An acidic loop is an awkward thing to bind, because burying its carboxylates strips them of water and the binder must supply other partners. At this site the acids alternated with hydrophobic residues, beside a short helix. The target was a UDP binding domain-containing protein from an unclassified Mesorhizobium, possibly just one domain of it, and the binder was an antibody Fv. No design was made or assayed, so all structures and outcomes here are computed.

Target: MPVVGSRILVMGAAFKENCPDLRNSKVADIVTRLKEYNAGIDIWDPWVDAQECARAFGITSMKDIPDEPYDGVIVAVGHRQFRALGVDGLQALCKTPGVIYDIKGLFRRHVTDGRF

Starting Fv: VH: QVQLTESGPGLVAPSQSLSITCTVSGFSLTDYSVHWVRQPPGKGLEWLVVIYRNGDGEYNSALKSRLSISKDNSKSQVFLKMNSLQTDDTAMYYCARFKDGNYWGQGTTLTVSS VL: DIELTQSPATLSVTPGDSVSLSCRASQSIVIRLHWYQQKSHESPRLLIKYISESVSGIPSRFSGSGSGTDFTLSINSVETEDFGMYFCQQRFSHRFTFGGGTKLEIK

Predicted starting complex, target first:
């Protein structure tokens, strides 16, 4: 599907799992790359401060799990709240058709579409 | 503060169509989905439909052929339409926002009666 | 569509009793189960989110538990203001569904 006009969920903004620290987060590179394609980006991170995330990435993060489906979902940080979703919960965040990319390998490979 | 307010016709004859408006304040319809839920007198809650930020909808599968949803972001209004009303469509109709809090309107009663 | 079955339909208790309300899903909904209270002539009120997470402003006597398909709302030492309807809701699918409700009433 075309990236322009796509709705992409980035799961995680923190530097590392189970941590509110945004300093030196590699998620910034992912967000920057997605912005270059004019994708609509939402960030879900239950740990980080939403206003700090807005200052760092230009996007206010969500504390709660999203309630609408996305064209693409990127699992960027291994927070325990993401592990608690399970495979079925992760798939429920994505449209059909849609793309799931599990950078951290939190889920079995046969249920995700790849990694960068 | 977040508010949702339903307005509708109150009484409608069988076989007619329902049109109900949800007016929201304290948030933008470009930032949040809005849901419709109904409750027949003395009965439980029945989820009807959601309208997403981009205007797409997802419908209760049993009612999909009779429901449509749309919105006007600039007026902060969500519109629910239901066709071919029957007496068992008599209920309290709520609009709600479930993300980043939990907000319901006070509801509007629809009675379907001749 | 995901069906939620609540039991019992009615629970008659005396203030001070502890009670458990059951919600069963027709398929796994993982952690996406929420509980609501509805008093007469009011809109529903969120009590518990994600099976067991507390909601601000809700008394600690309300707690949730369960996993997968079987969920429980517990009320420790019921108070007179707790009487009313209780509903579970799943948000796993894009079509949010509710259980049929349990009425908690004074004996």
């Amino acid at each position: 599907m075309p990236v322009v006009g796509s709705r992409i969920l980035v799961m995680g903004a923190a530097f590392k799992e189970n941590c509110p620290d945004l300093r030196n987060s590699k998620v910034a590179d992912i967000v920057t790359r997605l912005k270059e394609y004019n994708a609509g980006i939402d960030i879900w991170d239950p740990w980080v401060d939403a206003q700090e995330c807005a200052r760092a990435f230009g996007i206010t993060s969500m504390k709660d799990i999203p309630d609408e489906p996305y064209d693409g979902v990127i699992v960027a940080v291994g927070h325990r709240q993401f592990r608690a979703l399970g495979v079925d919960g992760l798939q429920a965040l994505c449209k059909t058709p849609g793309v799931i990319y599990d950078i951290k390998g939190l889920f079995r490979r046969h249920v995700t579409d790849g990694r960068f | 503060q977040v508010q949702l307010t339903e307005s509708g016709p109150g009484l409608v004859a069988p076989s007619q169509s329902l049109s109900i408006t949800c007016t929201v304040s304290g948030f933008s319809l470009t930032d949040y989905s809005v849901h419709w839920v109904r409750q027949p007198p003395g009965k439980g809650l029945e989820w009807l439909v959601v309208i997403y930020r981009n205007g797409d909808g997802e419908y209760n599968s049993a009612l999909k052929s009779r429901l449509s949803i749309s919105k006007d972001n600039s007026k902060s209004q969500v519109f629910l339409k239901m066709n071919s009303l029957q007496t068992d469509d008599t209920a309290m109709y709520y609009c709600a926002r479930f993300k980043d809090g939990n907000y319901w309107g006070q509801g509007t009663t629809l009675t379907v009666s001749s | 569509d995901i069906e939620l079955t609540q039991s019992p339909a009615t629970l008659s208790v005396t203030p001070g009793d502890s009670v458990s309300l059951s919600c069963r899903a027709s398929q796994s909904i993982v952690i996406r189960l929420h509980w609501y209270q509805q008093k007469s002539h009011e809109s529903p009120r969120l009590l518990i989110k994600y099976i067991s997470e507390s909601v601000s402003g809700i008394p600690s006597r309300f707690s949730g538990s369960g996993s997968g398909t079987d969920f429980t709302l517990s009320i420790n030492s019921v108070e007179t203001e707790d009487f009313g309807m209780y509903f579970c809701q799943q948000r796993f699918s894009h079509r949010f569904t509710f259980g049929g409700g349990t009425k908690l009433e004074i004996k």

Numbering runs sequentially along each chain, not by an antibody scheme. Binder residues are marked heavy or light, and the rest belong to the target. The starting Fv was the first running best.

## Mutant 1: heavy 100, light 32 and 50

Heavy D100Y with light R32F/Y50F was predicted to bind more poorly than the running best. Heavy Asp100, in CDR-H3, had sat near the like-charged Asp64. Light Arg32 and light Tyr50 had both rested on Ile65, the arginine also hydrogen-bonding to the Pro66 backbone, which phenylalanine's ring cannot do. No reliable pose emerged, so the new contacts were unknown.

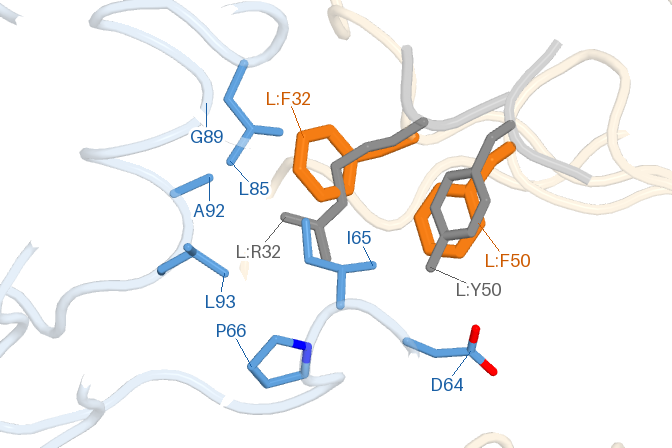
Light R32F/Y50F near Asp64, Ile65 and Pro66, with old side chains gray, new ones orange and target residues blue. Only one of the repeated predictions is pictured each time, with dashes for its possible hydrogen bonds; the description keeps to bonds found in a majority of the models.

## Mutant 2: heavy 52

The computed verdict on heavy Y52F was that it made little difference. Both rings lay against Glu68 and Pro69, and light His94 gained a contact with Glu68. The hydroxyl at this CDR-H2 position seemed dispensable, but the mutation was not kept.

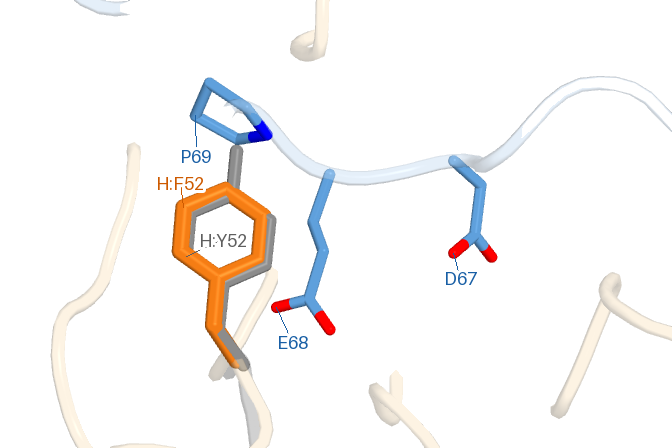
Heavy Y52F beside Asp67, Glu68 and Pro69.

## Mutant 3: heavy 33, 53 and 100, light 50

Predicted binding by heavy S33R/R53F/D100S with light Y50P trailed that of the running best. Heavy Arg53 had formed salt bridges with Asp42 and Glu68, despite nearby Arg7, while heavy Ser33 had only grazed Asp67 and Glu68. Losing those bridges was a plausible cost, but with several changes and an uncertain pose, no cause could be isolated.

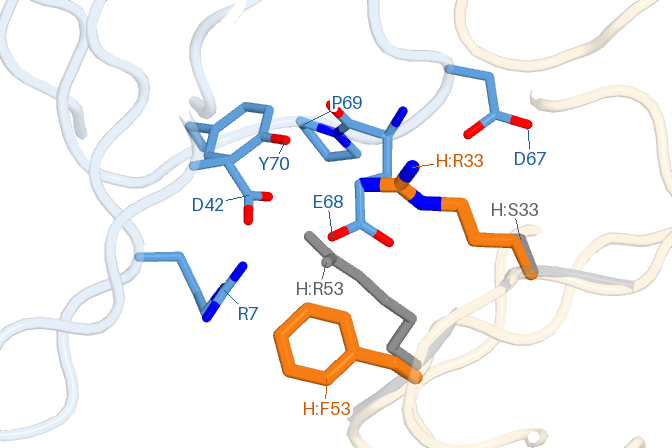
Heavy S33R/R53F, overlaid on the earlier design's pose, near Arg7, Asp42, Asp67 and Glu68.

## Mutant 4: heavy 52 and 100, light 32 and 92

Heavy Y52F/D100Y with light R32P/F92W was expected to be a weaker binder than the running best. Light Phe92 had covered Asp88, Gly89 and Ala92 on the helix. Tryptophan would need more room there, and proline at light 32 could not supply arginine's hydrogen bond. The complex was too uncertain to check either idea.

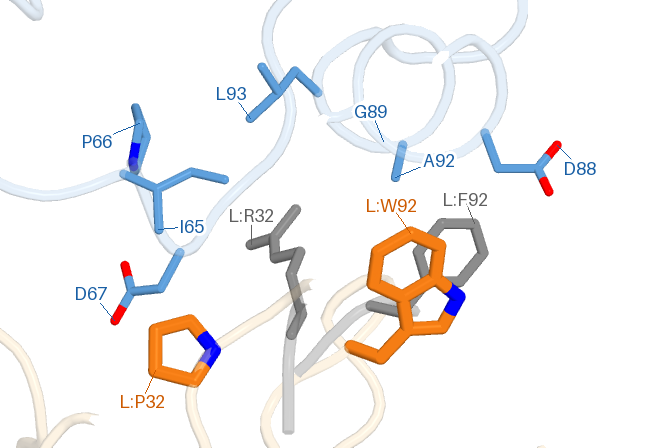
Light R32P/F92W near Ile65, Pro66, Asp88, Gly89 and Ala92.

## Mutant 5: heavy 52, light 50, 92 and 96

Modelling judged heavy Y52T with light Y50F/F92A/F96Y detrimental. The mutations removed the rings lying on Pro69 and the helix, and added a hydroxyl to light Phe96, which had touched Asp67. Lost packing may have mattered, though no dependable pose showed it.

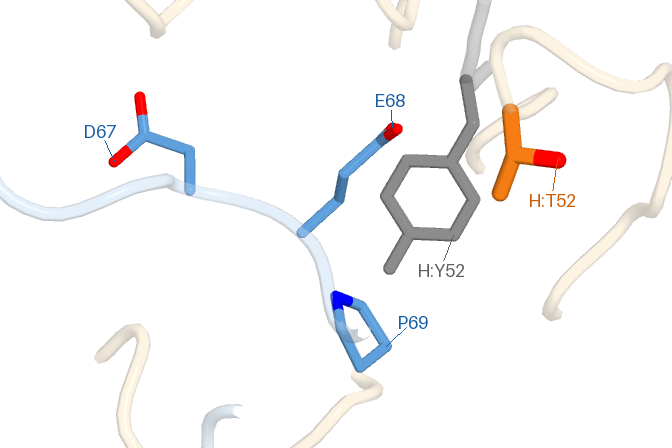
Heavy Y52T beside Asp67, Glu68 and Pro69.

## Mutant 6: heavy 33, light 32 and 96

Computed binding by heavy S33D with light R32K/F96Y fell short of the running best. Aspartate at heavy 33 would bring negative charge toward Asp67 and Glu68, while lysine at light 32 kept arginine's charge without its flat, branched tip. Either could have hurt, but the binder could not be placed with confidence.

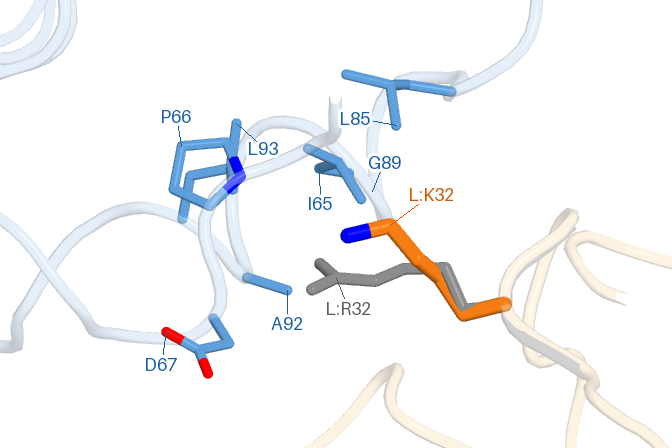
Light R32K, overlaid on the earlier design's pose, near Ile65, Pro66 and Asp67.

## Mutant 7: heavy 100, light 92 and 96

Heavy D100V with light F92I/F96Y was predicted to bind less well than the running best. Valine removed the like charge near Asp64, and isoleucine replaced the flat ring on the helix with a branched group. The pose was unresolved. Light F96Y had appeared in several poorer mutants, but never alone, so its share was unknown.

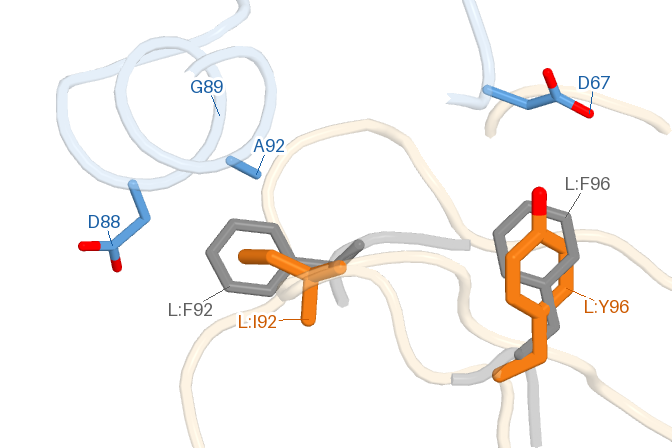
Light F92I/F96Y near Asp67, Asp88, Gly89 and Ala92.

## Mutant 8: heavy 99

The computed verdict on heavy K99L was strongly beneficial, and it became the running best. Leucine kept lysine's packing on Pro66 and Asp67 but gave up its hydrogen bond to the Asp64 backbone. Heavy Ser33 and heavy His35 now hydrogen-bonded to Asp67, and heavy Asp100 to the Lys63 backbone, while light Arg32 lost its bond to Pro66. Perhaps removing a charge that was costly to bury let the loop settle closer: an acidic target need not reward every cation.

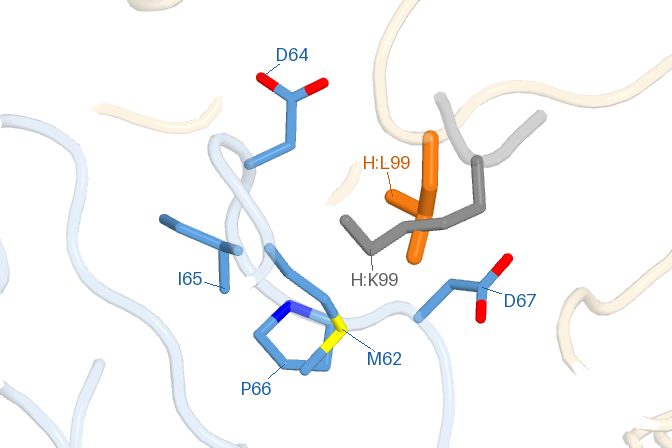
Heavy K99L beside Asp64, Pro66 and Asp67.

## Mutant 9: heavy 100

Predicted binding by heavy D100Y fell far behind the running best. Despite its like charge with Asp64, the aspartate had by now been touching Met62 and hydrogen-bonding to the backbone of Lys63 and Asp64. Tyrosine gave no trustworthy pose, and was probably too long to serve that backbone. It may also have burdened mutants 1 and 4.

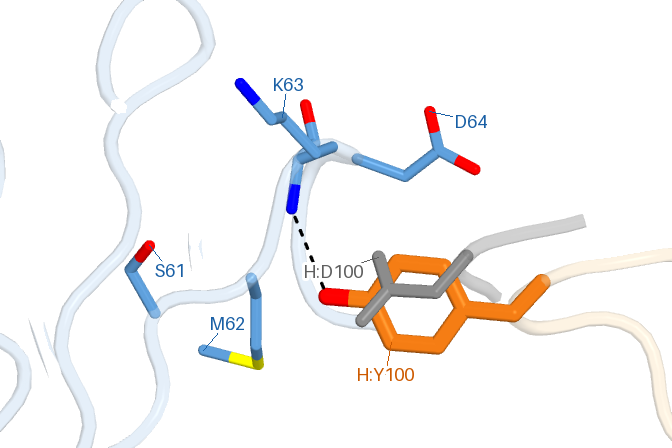
Heavy D100Y beside Met62, Lys63 and Asp64.

## Mutant 10: light 96

Light F96W was expected to bind about as well as the running best. The larger CDR-L3 ring still met Asp67, heavy Leu99 gained contact with Met62, and light His94 lost contact with Glu68. There seemed to be room for tryptophan but little reward, and it was not adopted here.

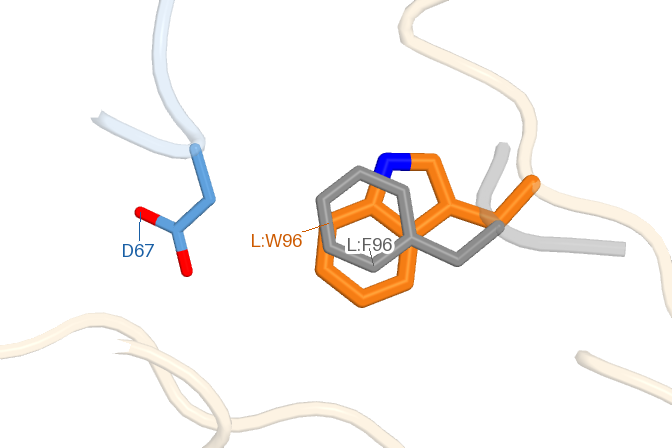
Light F96W beside Asp67.

## Mutant 11: heavy 54 and 99, light 50 and 96

Modelling judged heavy N54E/L99H with light Y50T/F96W beneficial, and all were carried forward. Heavy Glu54 formed a salt bridge with Arg7, where asparagine had made no lasting contact. Heavy His99 leaned on Met62 and Asp64 instead of Pro66 and Asp67, and light Trp96 stayed on Asp67. Light Thr50 gave up tyrosine's contacts with Asp64 and Ile65.

Hydrogen bonds shifted too: heavy Ser33 and the heavy Arg53 backbone engaged Glu68, while those from heavy Ser33 and heavy His35 to Asp67, and from heavy Asp100 to Lys63, disappeared. The new salt bridge may have helped, but the credit could not be divided.

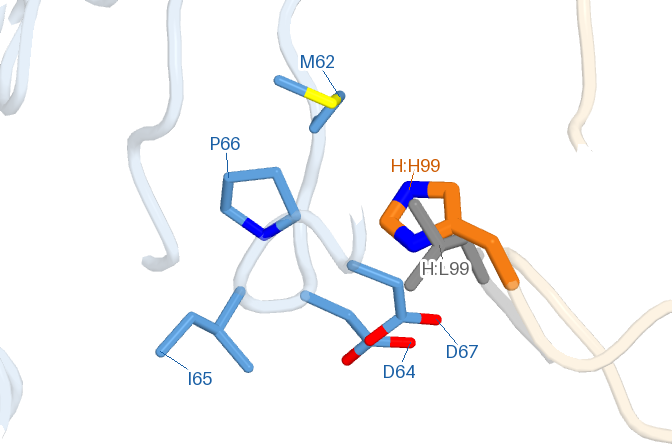
Heavy L99H beside Met62, Asp64, Pro66 and Asp67.

## Mutant 12: heavy 54 and 100, light 32

Computed binding by heavy E54W/D100H with light R32L surpassed that of the running best, which it replaced. Heavy Trp54 lay against Arg7 without a salt bridge, possibly through cation–π attraction. Where aspartate had only brushed Asp64, heavy His100 contacted Met62 and Asp64 and hydrogen-bonded to the Lys63 and Asp64 backbone. Light Leu32 traded Ile65 and a salt bridge with Asp67 for hydrophobic contact with Leu85.

Light Arg91 also lost its bridge to Asp67, but heavy His35 regained its hydrogen bond there, heavy His99 bonded to the Asp64 backbone, and heavy Asp56 paired with Lys95. Together, closer packing and new polar contacts apparently outweighed the lost bridges.

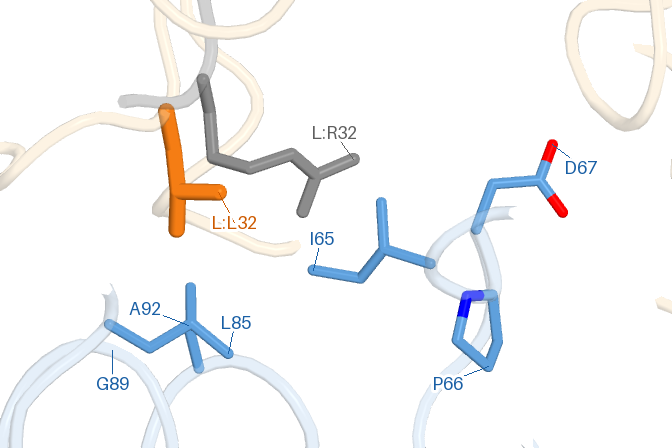
Light R32L near Ile65, Asp67 and Leu85.

## Mutant 13: heavy 52

Heavy Y52L was predicted to be a poorer binder than the running best. Leucine still touched Glu68 and Pro69, but heavy Asp56 lost Lys95, light Val30 lost Asp88, and light His94 no longer packed against Ala92. Since phenylalanine had been tolerated earlier, a flat ring here probably helped seat the whole Fv.

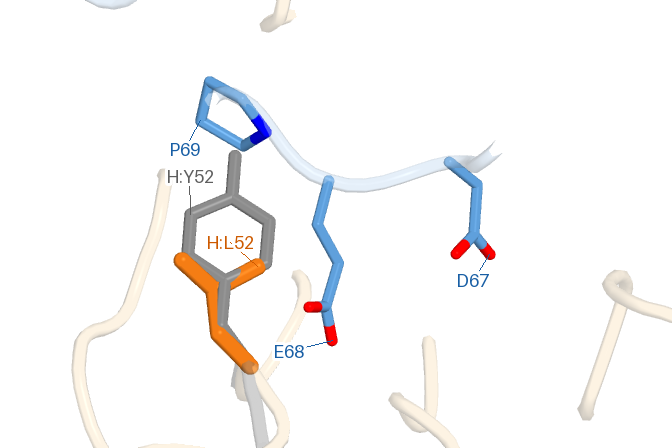
Heavy Y52L beside Asp67, Glu68 and Pro69.

## Mutant 14: heavy 53 and 100, light 32

The computed verdict on heavy R53K/H100I with light L32I was unfavorable. Heavy Lys53 kept the bridge to Asp42 but lost the one to Glu68 and the hydrogen bond to Tyr70. Heavy Ile100 touched only Met62, without histidine's bonds to the backbone, and light Ile32 contacted Ile65 instead of Leu85. The heavy Asp56 bridge to Lys95 also went. New packing by heavy Trp54 and light Arg91 seemingly could not repay these losses.

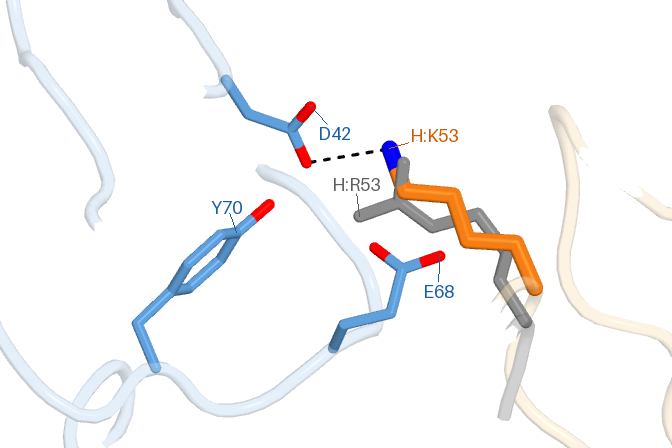
Heavy R53K beside Asp42, Glu68 and Tyr70.

## Mutant 15: heavy 101, light 30 and 94

Predicted binding by heavy G101V with light V30A/H94R lagged behind the running best. Heavy Val101 made no steady contact, where glycine had skimmed Asp64. Light Ala30 scarcely reached the helix, where valine had met Leu85 and Asp88. Light Arg94 kept Pro69 but lost histidine's hydrogen bonds to the Ala92 and Cys94 backbone, and heavy His35 let go of Asp67. A looser hold on the helix was a plausible cause.

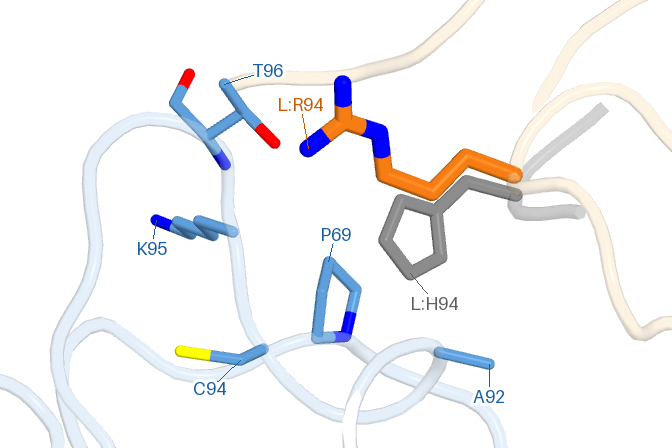
Light H94R near Pro69, Ala92 and Cys94.

## What the target wants

The best design was mutant 12, predicted to bind far better than the start, with a confidently modelled interface. It carried heavy N54W/K99H/D100H and light R32L/Y50T/F96W.

Final Fv: VH: QVQLTESGPGLVAPSQSLSITCTVSGFSLTDYSVHWVRQPPGKGLEWLVVIYRWGDGEYNSALKSRLSISKDNSKSQVFLKMNSLQTDDTAMYYCARFHHGNYWGQGTTLTVSS VL: DIELTQSPATLSVTPGDSVSLSCRASQSIVILLHWYQQKSHESPRLLIKTISESVSGIPSRFSGSGSGTDFTLSINSVETEDFGMYFCQQRFSHRWTFGGGTKLEIK

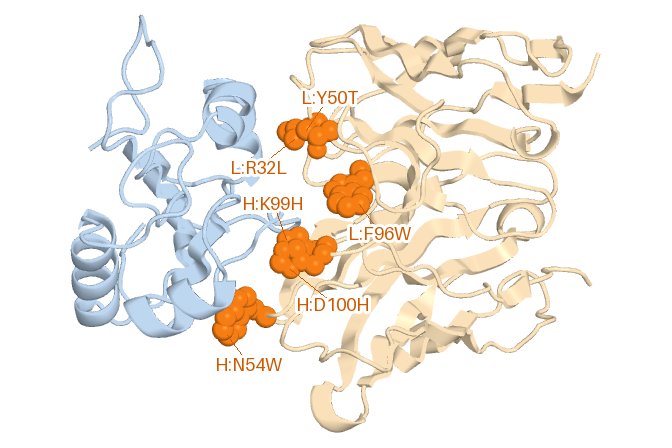
The final complex, with the target pale blue, the binder pale orange and side chains that differ from the start as orange spheres.

The predictions favored gripping the acidic loop by its backbone as well as its charges. Histidines at heavy 99 and 100 did this, while heavy His35 hydrogen-bonded to Asp67 and heavy Arg53 spanned Asp42 and Glu68. They favored aromatic rings at heavy 52, on Pro69, and at light 96, on Asp67. Tryptophan at heavy 54 suited Arg7, and heavy Asp56 suited Lys95. The helix was best served by hydrophobic groups at light 30, 31, 32 and 92, with light His94 bonding to the backbone at its end. Many of these preferences came from combined mutations or modelled contacts alone. The clearest things to avoid, each tried singly, were lysine at heavy 99, tyrosine at heavy 100 and leucine at heavy 52.